Designing a minibinder against a Hymenobacter response regulator

The target is a Hymenobacter protein containing a response regulator receiver domain, and the sequence used may be one domain of it. The site takes in several helices, two strands and the loops beside them, with both hydrophobic and charged side chains.

Target sequence: MLKERHKIFVVDDDPFCLKLMENALRINGFEDVHSFESGATCLNALIEEPDIIFLDQVMDSVSGTDTLKAIKRFNPDIYVVFVSGQQQVEVAVESLKYGAFDYIVKDEQLTSKIGAVLAKILVVRTMLARQKPPRSSRLLSFFNLLSFTFTFLGGLSLFSH

Starting binder, 92 residues in three helices: GEELLRRISDAQARVLEIVAAGDIDDDDIEELEELREFFIDALEGALRELKDLQDAGDRPIPPDTQRFLDTAIESAFAGAAFVDRVLVEAAR

In silico complex, binder last:
Amino acid sequence: MLKERHKIFVVDDDPFCLKLMENALRINGFEDVHSFESGATCLNALIEEPDIIFLDQVMDSVSGTDTLKAIKRFNPDIYVVFVSGQQQVEVAVESLKYGAFDYIVKDEQLTSKIGAVLAKILVVRTMLARQKPPRSSRLLSFFNLLSFTFTFLGGLSLFSH
Amino acid sequence: GEELLRRISDAQARVLEIVAAGDIDDDDIEELEELREFFIDALEGALRELKDLQDAGDRPIPPDTQRFLDTAIESAFAGAAFVDRVLVEAAR
């Protein structure tokens, strides 16, 4: 439905995790997906202008945090979502400080979590695609605010499949 | 517990109000940066509380407390992340 409009990178040095992520994205309707086994190969491919990068937090040669910083220096418009095997307070807070859009834990709900994050990104991109919302468009602005509120303030279960 | 969620919700509503009004100026940018710091502080506090309860080990976390912390973590993270996107757009 929105799959042709988004180029997605997935970065994880575990090939099994890459396949899990690719399958989860395909189930959510995204087929323009490019996989990388390292931060370095992902950074070298940024000229292909991905819209969204799912980035593993732990990698051997270049950490996920260092890769995140490099991505945001190259193009701050790219949405970066951290993906981790376990929840860690310091990592979650640090990823946010360096501009990660979301942080998800790889578990049995991975496919639905990816769907929820993608829905958040699409809502935010729609709201911000307008240069500045005109005040005379109150009905459209109200709809956008309502959709954003449901996504951010706990209405996310409405997007759970 | 409900006071933190109310403060997070009010901060999110304020961010949305700033975006909806448009024409983000330097005063708006300063306020957005303050709201971002609030969200990060709220996130860290909720994560610390959750970790402390998990480390206590011998007591199950009450379900209402678990739900409150999960909501606070998710909402605060989302608030800060949205402010970052707004600030990136405003910098153009």

All structures and binding effects described here are computed, not measured. Each round is made from the best design so far and compared with it, and its replacements carry forward only where stated.

Round 1 is V19A/D23L. Binder V19, in helix 1, grazes target L128, and D23, in a loop, grazes target K132. Predicted affinity is about the same. Neither new residue keeps a steady contact, which suggests that these fringe contacts matter little.

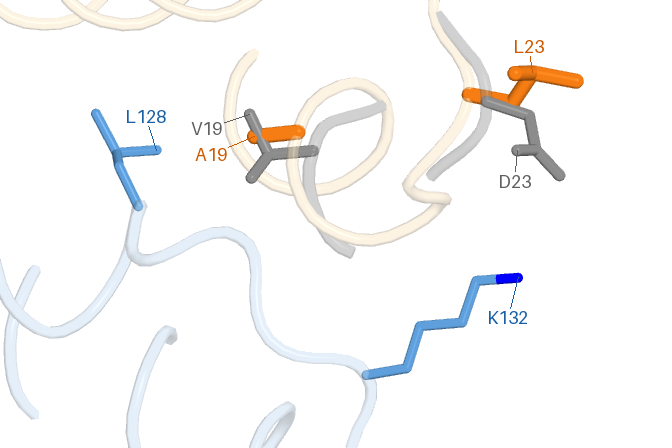
V19A/D23L with target L128 and K132; close-ups show old side chains in gray, new ones in orange and target residues in blue. These views use one predicted model apiece and draw its polar contacts as dashes; the description keeps to bonds found in a majority of the models.

Round 2 tries L43A/L47F/E89Y. In binder helix 2, L43 rests on target V93 and L47 on target V89, while E89 in helix 3 skims target L128. The modelled interaction hardly changes. A43 only brushes V93, F47 covers target V89 and E90, and Y89 lies against target L128 and Q131, hydrogen-bonding to the L128 backbone. Gains and losses may cancel.

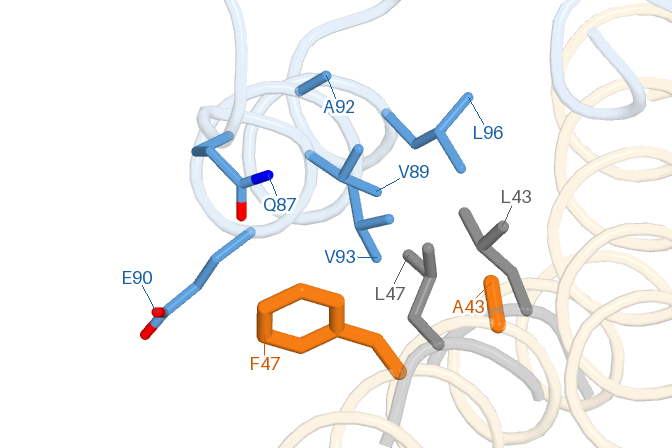
L43A/L47F with target V89, E90 and V93.

Round 3 makes D27E/L43F in helix 2. Binder D27 has no lasting target contact, and L43 sits on target V93. Predicted affinity is higher, and both replacements carry forward. E27 stays free, while F43 spans target A92, V93, L96 and F152. The binder shifts, losing contacts from Q12 to target L153 and from A78 and F82 to F152. The likely benefit is that the ring covers more hydrophobic surface than leucine does.

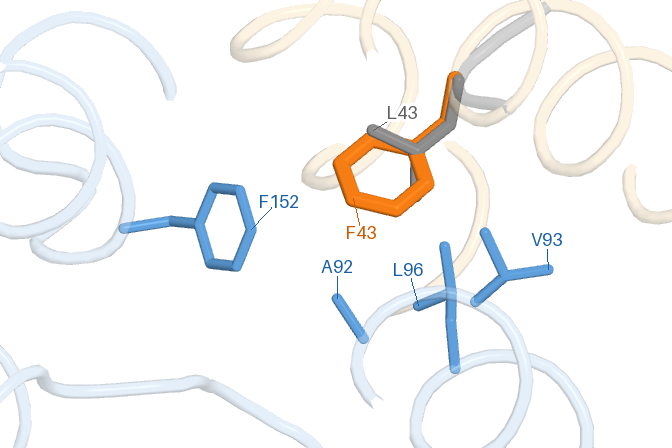
L43F with target A92, V93, L96 and F152, the old binder overlaid on the new pose.

Round 4 is R48D/E74V/R85S. Binder R48, in helix 2, touches target V89 and forms a salt bridge with E90. In helix 3, E74 meets target S147. Binder R85 hydrogen-bonds to the backbone of target P76 and D77 and lies against D77, Y79, F101 and V124, despite the like charge of nearby K72. The modelled interaction gets far weaker, and the binder cannot be placed reliably. Aspartate may repel E90, and serine is probably too short to stand in for R85, but the effects cannot be separated.

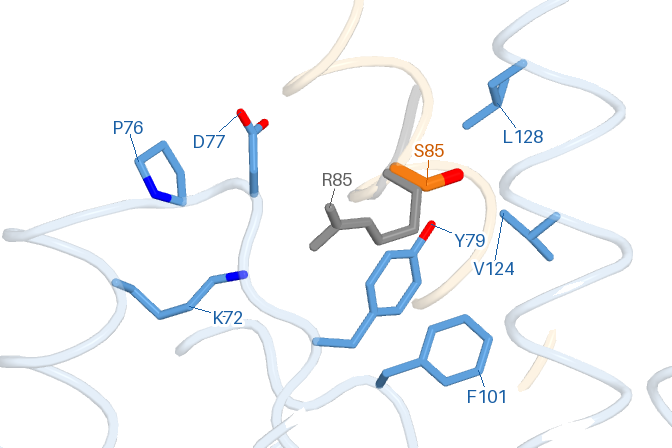
R85S overlaid on the earlier pose, with target P76, D77, Y79, F101 and V124.

Round 5 puts S75I/A80L/D84H into helix 3. Binder S75 grazes target S147, A80 rests on target L96, and D84 lightly meets target K72 and G99. Predicted affinity is far lower. No dependable complex emerges, so crowding of L96 by the larger L80 is only one possible cause.

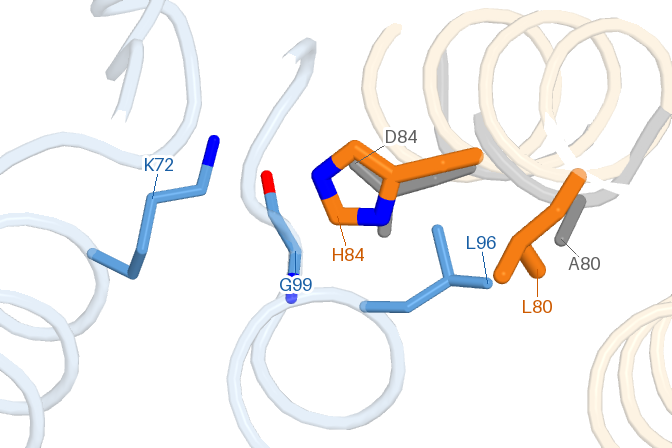
A80L/D84H overlaid on the earlier pose, with target K72, L96 and G99.

Round 6, L16W/L47I/A81I, changes one residue in each helix. Binder L16 contacts target L139 and F143, L47 contacts target V89, and A81 contacts target F101. Expected affinity stays level. W16 spreads over target M127, P133, P134, L139 and F142, I47 adds target F159, and I81 keeps F101, which binder F77 loses. The wider contact brings no evident net benefit.

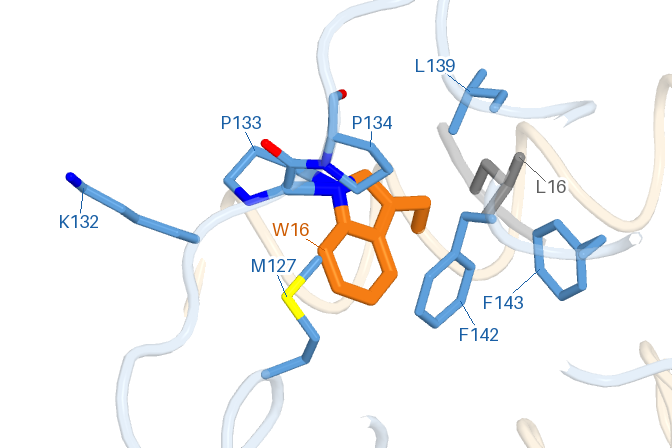
L16W with target M127, P133, P134, L139, F142 and F143.

Round 7 tries K51Q/V86F/V88Y. Binder K51, in helix 2, leans on target V89. In helix 3, V86 skims target L128 and V88 sits on target P76 and D77. The set is expected to reduce affinity. Q51 keeps V89, F86 settles on L128, and Y88 adds a hydrogen bond to D77. However, the binder moves: R85 gains a D77 salt bridge but leaves target F101 and V124, and binder R36 loses its hydrogen bond to the target L96 backbone. The added bulk may displace more useful contacts.

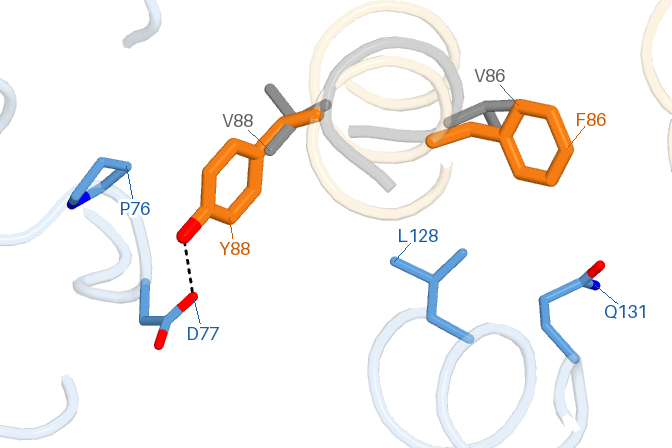
V86F/V88Y with target P76, D77 and L128, the old binder overlaid on the new pose.

Round 8 is D70I/S75K in helix 3, where D70 has no regular partner and S75 brushes target S147. The modelled interaction becomes much weaker. I70 reaches target V105, and K75 finds no steady contact. In the shifted pose, binder F77 loses target F101 and F82 loses target M127, which may account for part of the drop.

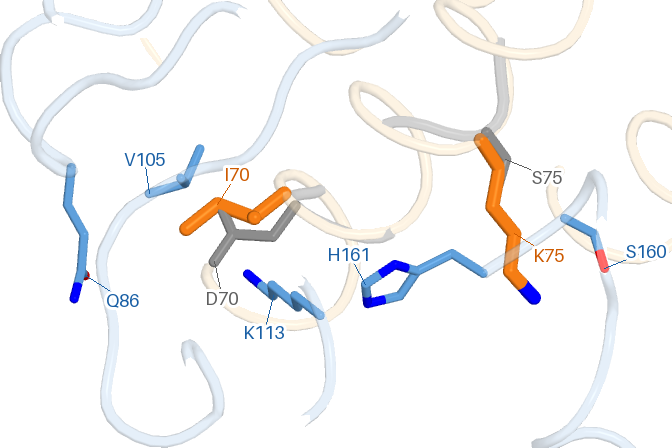
D70I/S75K with target Q86, V105 and K113, the old binder overlaid on the new pose.

Round 9 makes L16I/D70K/R85A. Binder L16 touches target L139 and F143, D70 is free, and R85 bonds to the target P76 and D77 backbone while lying along Y79, F101 and V124. Predicted affinity is much lower. The pose shifts, I16 retains only F143, K70 is unengaged, and A85 just reaches target V124 and L128. Losing the arginine's network is the likeliest cause, though it is not tested alone.

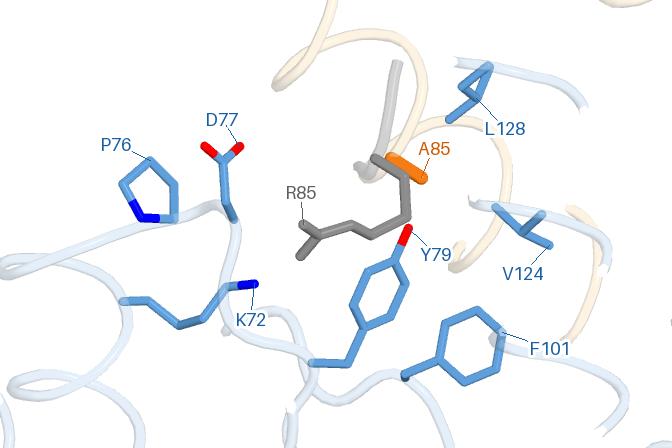
R85A with target P76, D77, Y79, F101, V124 and L128.

Round 10 is L47A/R92Q. Binder L47 rests on target V89, and the C-terminal R92 forms a salt bridge with target D77. There is little change in predicted affinity. A47 touches V89 and target F159, and Q92 hydrogen-bonds to D77, so each may preserve enough of the old role.

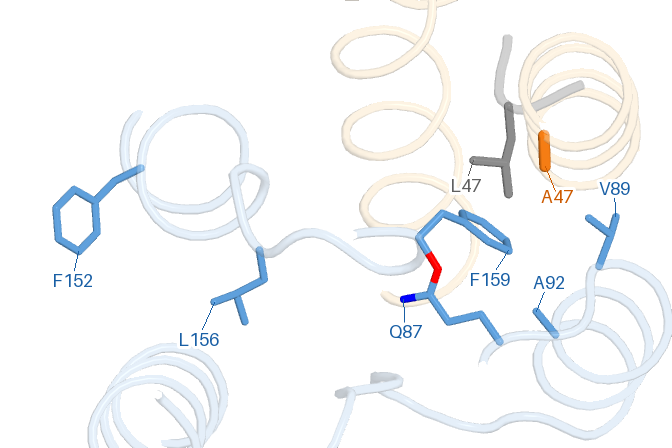
L47A with target Q87, V89 and F159.

Round 11 tries E74V/A78M in helix 3. Binder E74 contacts target S147, and A78 lightly touches target F143, L146 and S147. The pair is expected to reduce affinity sharply, and the binder's placement becomes uncertain. Methionine may be too long here, although E74V, shared with round 4, is also suspect.

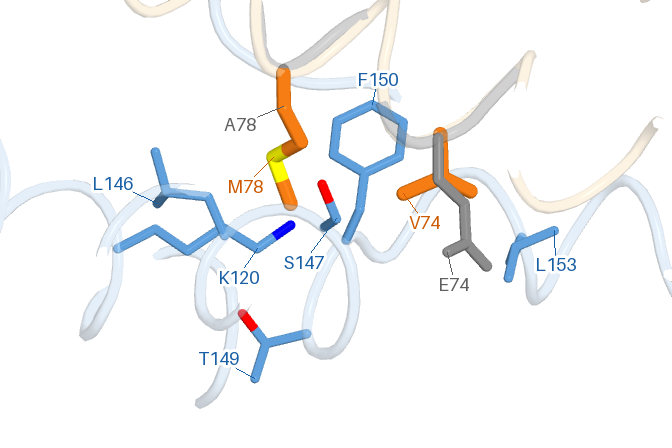
E74V/A78M overlaid on the earlier pose, with target K120, L146, S147 and F150.

Round 12 is K51M/F77N/A78V. Binder K51 meets target V89, F77 in helix 3 nests among target L96, F101, D102, Y103 and F150, and A78 skims target F143, L146 and S147. The modelled interaction is about as strong as before. M51 adds target Q87, N77 keeps L96 and hydrogen-bonds to D102, and V78 makes only faint contacts. The pose shifts, and binder E74 gains a salt bridge with target K120. These polar contacts may offset the lost ring.

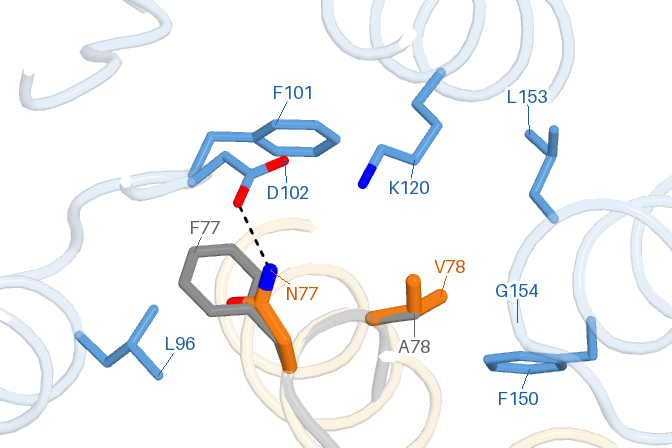
F77N/A78V with target L96, F101, D102 and K120, the old binder overlaid on the new pose.

Round 13 makes D10A/A80G/D84Y. Binder D10, in helix 1, has no steady partner, A80 sits on target L96, and D84 grazes target K72 and G99. The modelled interaction gets stronger, and all three replacements carry forward. The pose shifts, with A10 still free, G80 only brushing L96, and Y84 lying against K72 and G99. The ring plausibly suits the lysine's aliphatic stem and the open surface at glycine, but no replacement can be credited alone.

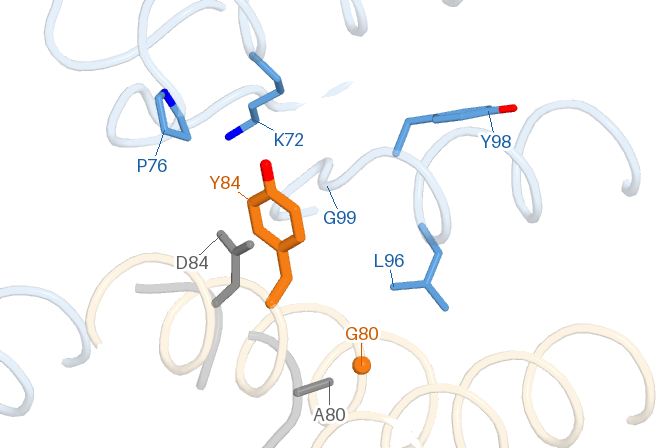
A80G/D84Y with target K72, L96 and G99.

Round 14 tries D23Q/R36H/E44Y. Binder D23 is now unengaged. In helix 2, R36 hydrogen-bonds to the backbone of target L96 and K97 and leans on K97, while E44 touches target V93. Predicted affinity is lower. Q23 stays free and Y44 adds target V89, but H36 touches K97 without either hydrogen bond, probably because histidine lacks arginine's reach.

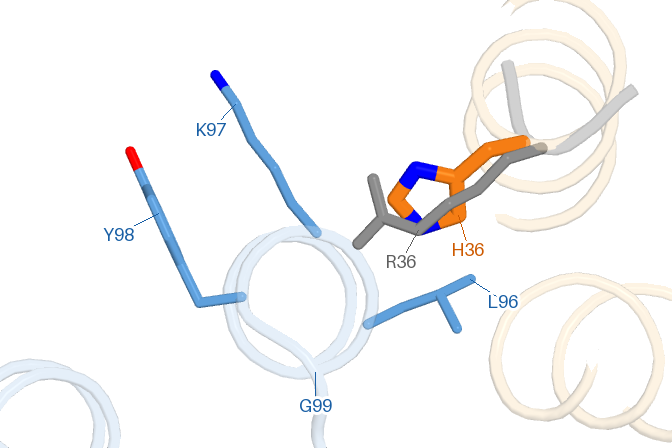
R36H with target L96, K97, Y98 and G99.

Round 15 is E2R/L5E/A81V. Binder E2 and L5, in helix 1, make no lasting target contact, and A81 rests on target F101. The set is expected to reduce affinity. R2 and E5 remain free and V81 keeps F101, but the binder shifts: R36, F77 and F82 lose their packing against target K97, Y103 and V124, respectively. The larger isoleucine is tolerated at 81 in round 6, so bulk alone is a poor explanation, and the cause is unclear.

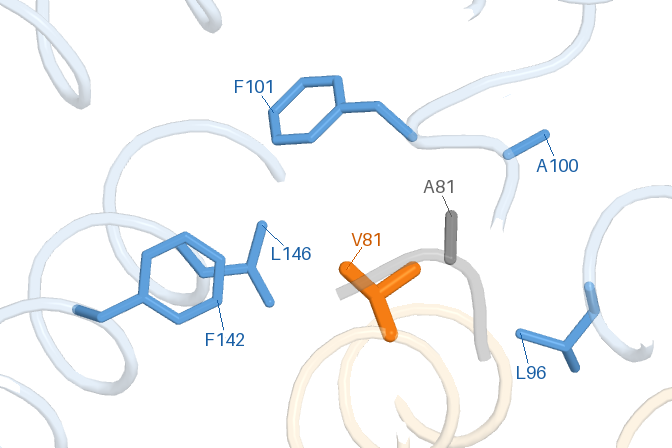
A81V with target L96, A100 and F101.

The best design overall comes from round 13 and carries D10A/D27E/L43F/A80G/D84Y. Its predicted affinity is far higher than that of the start, and its interface is modelled with confidence.

Final sequence: GEELLRRISAAQARVLEIVAAGDIDDEDIEELEELREFFIDAFEGALRELKDLQDAGDRPIPPDTQRFLDTAIESAFAGGAFVYRVLVEAAR

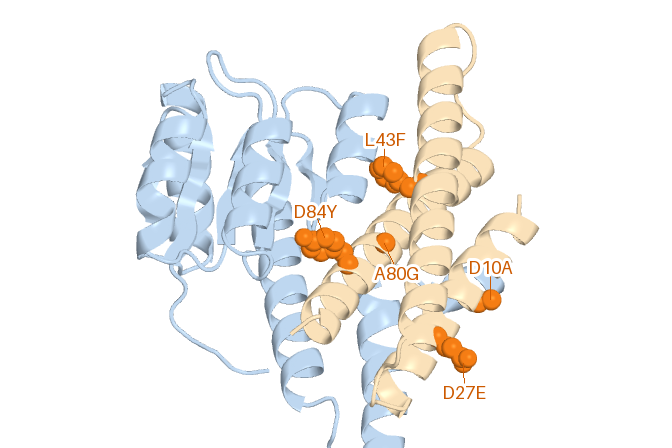
The final complex, with the target in pale blue, the binder in pale orange and side chains that differ from the start as orange spheres.

The predictions favor an interface carried by binder helices 2 and 3. On helix 2, that means hydrophobic I40 and aromatic F43 against the target helix from A92 to K97, with R48 paired to target E90. On helix 3, they favor aromatic Y84 over target K72 and G99, alongside a small residue at 80. Binder F77, A81 and F82 cover the surface around target F101 and V124, although asparagine is tolerated at 77 in one combination. Long hydrogen-bond donors, R36 and R85, appear worth keeping for their hold on the target backbone, whereas position 47 accepts hydrophobic side chains of varied size.

The predictions disfavor the sets that shorten R36 or R85, put an acid at 48, place large rings at both 86 and 88, or include E74V or the tested replacements at 70 and 75. Each of these warnings rests on replacements made together. Extra contacts are not in themselves expected to enhance affinity, especially when they cost existing backbone hydrogen bonds.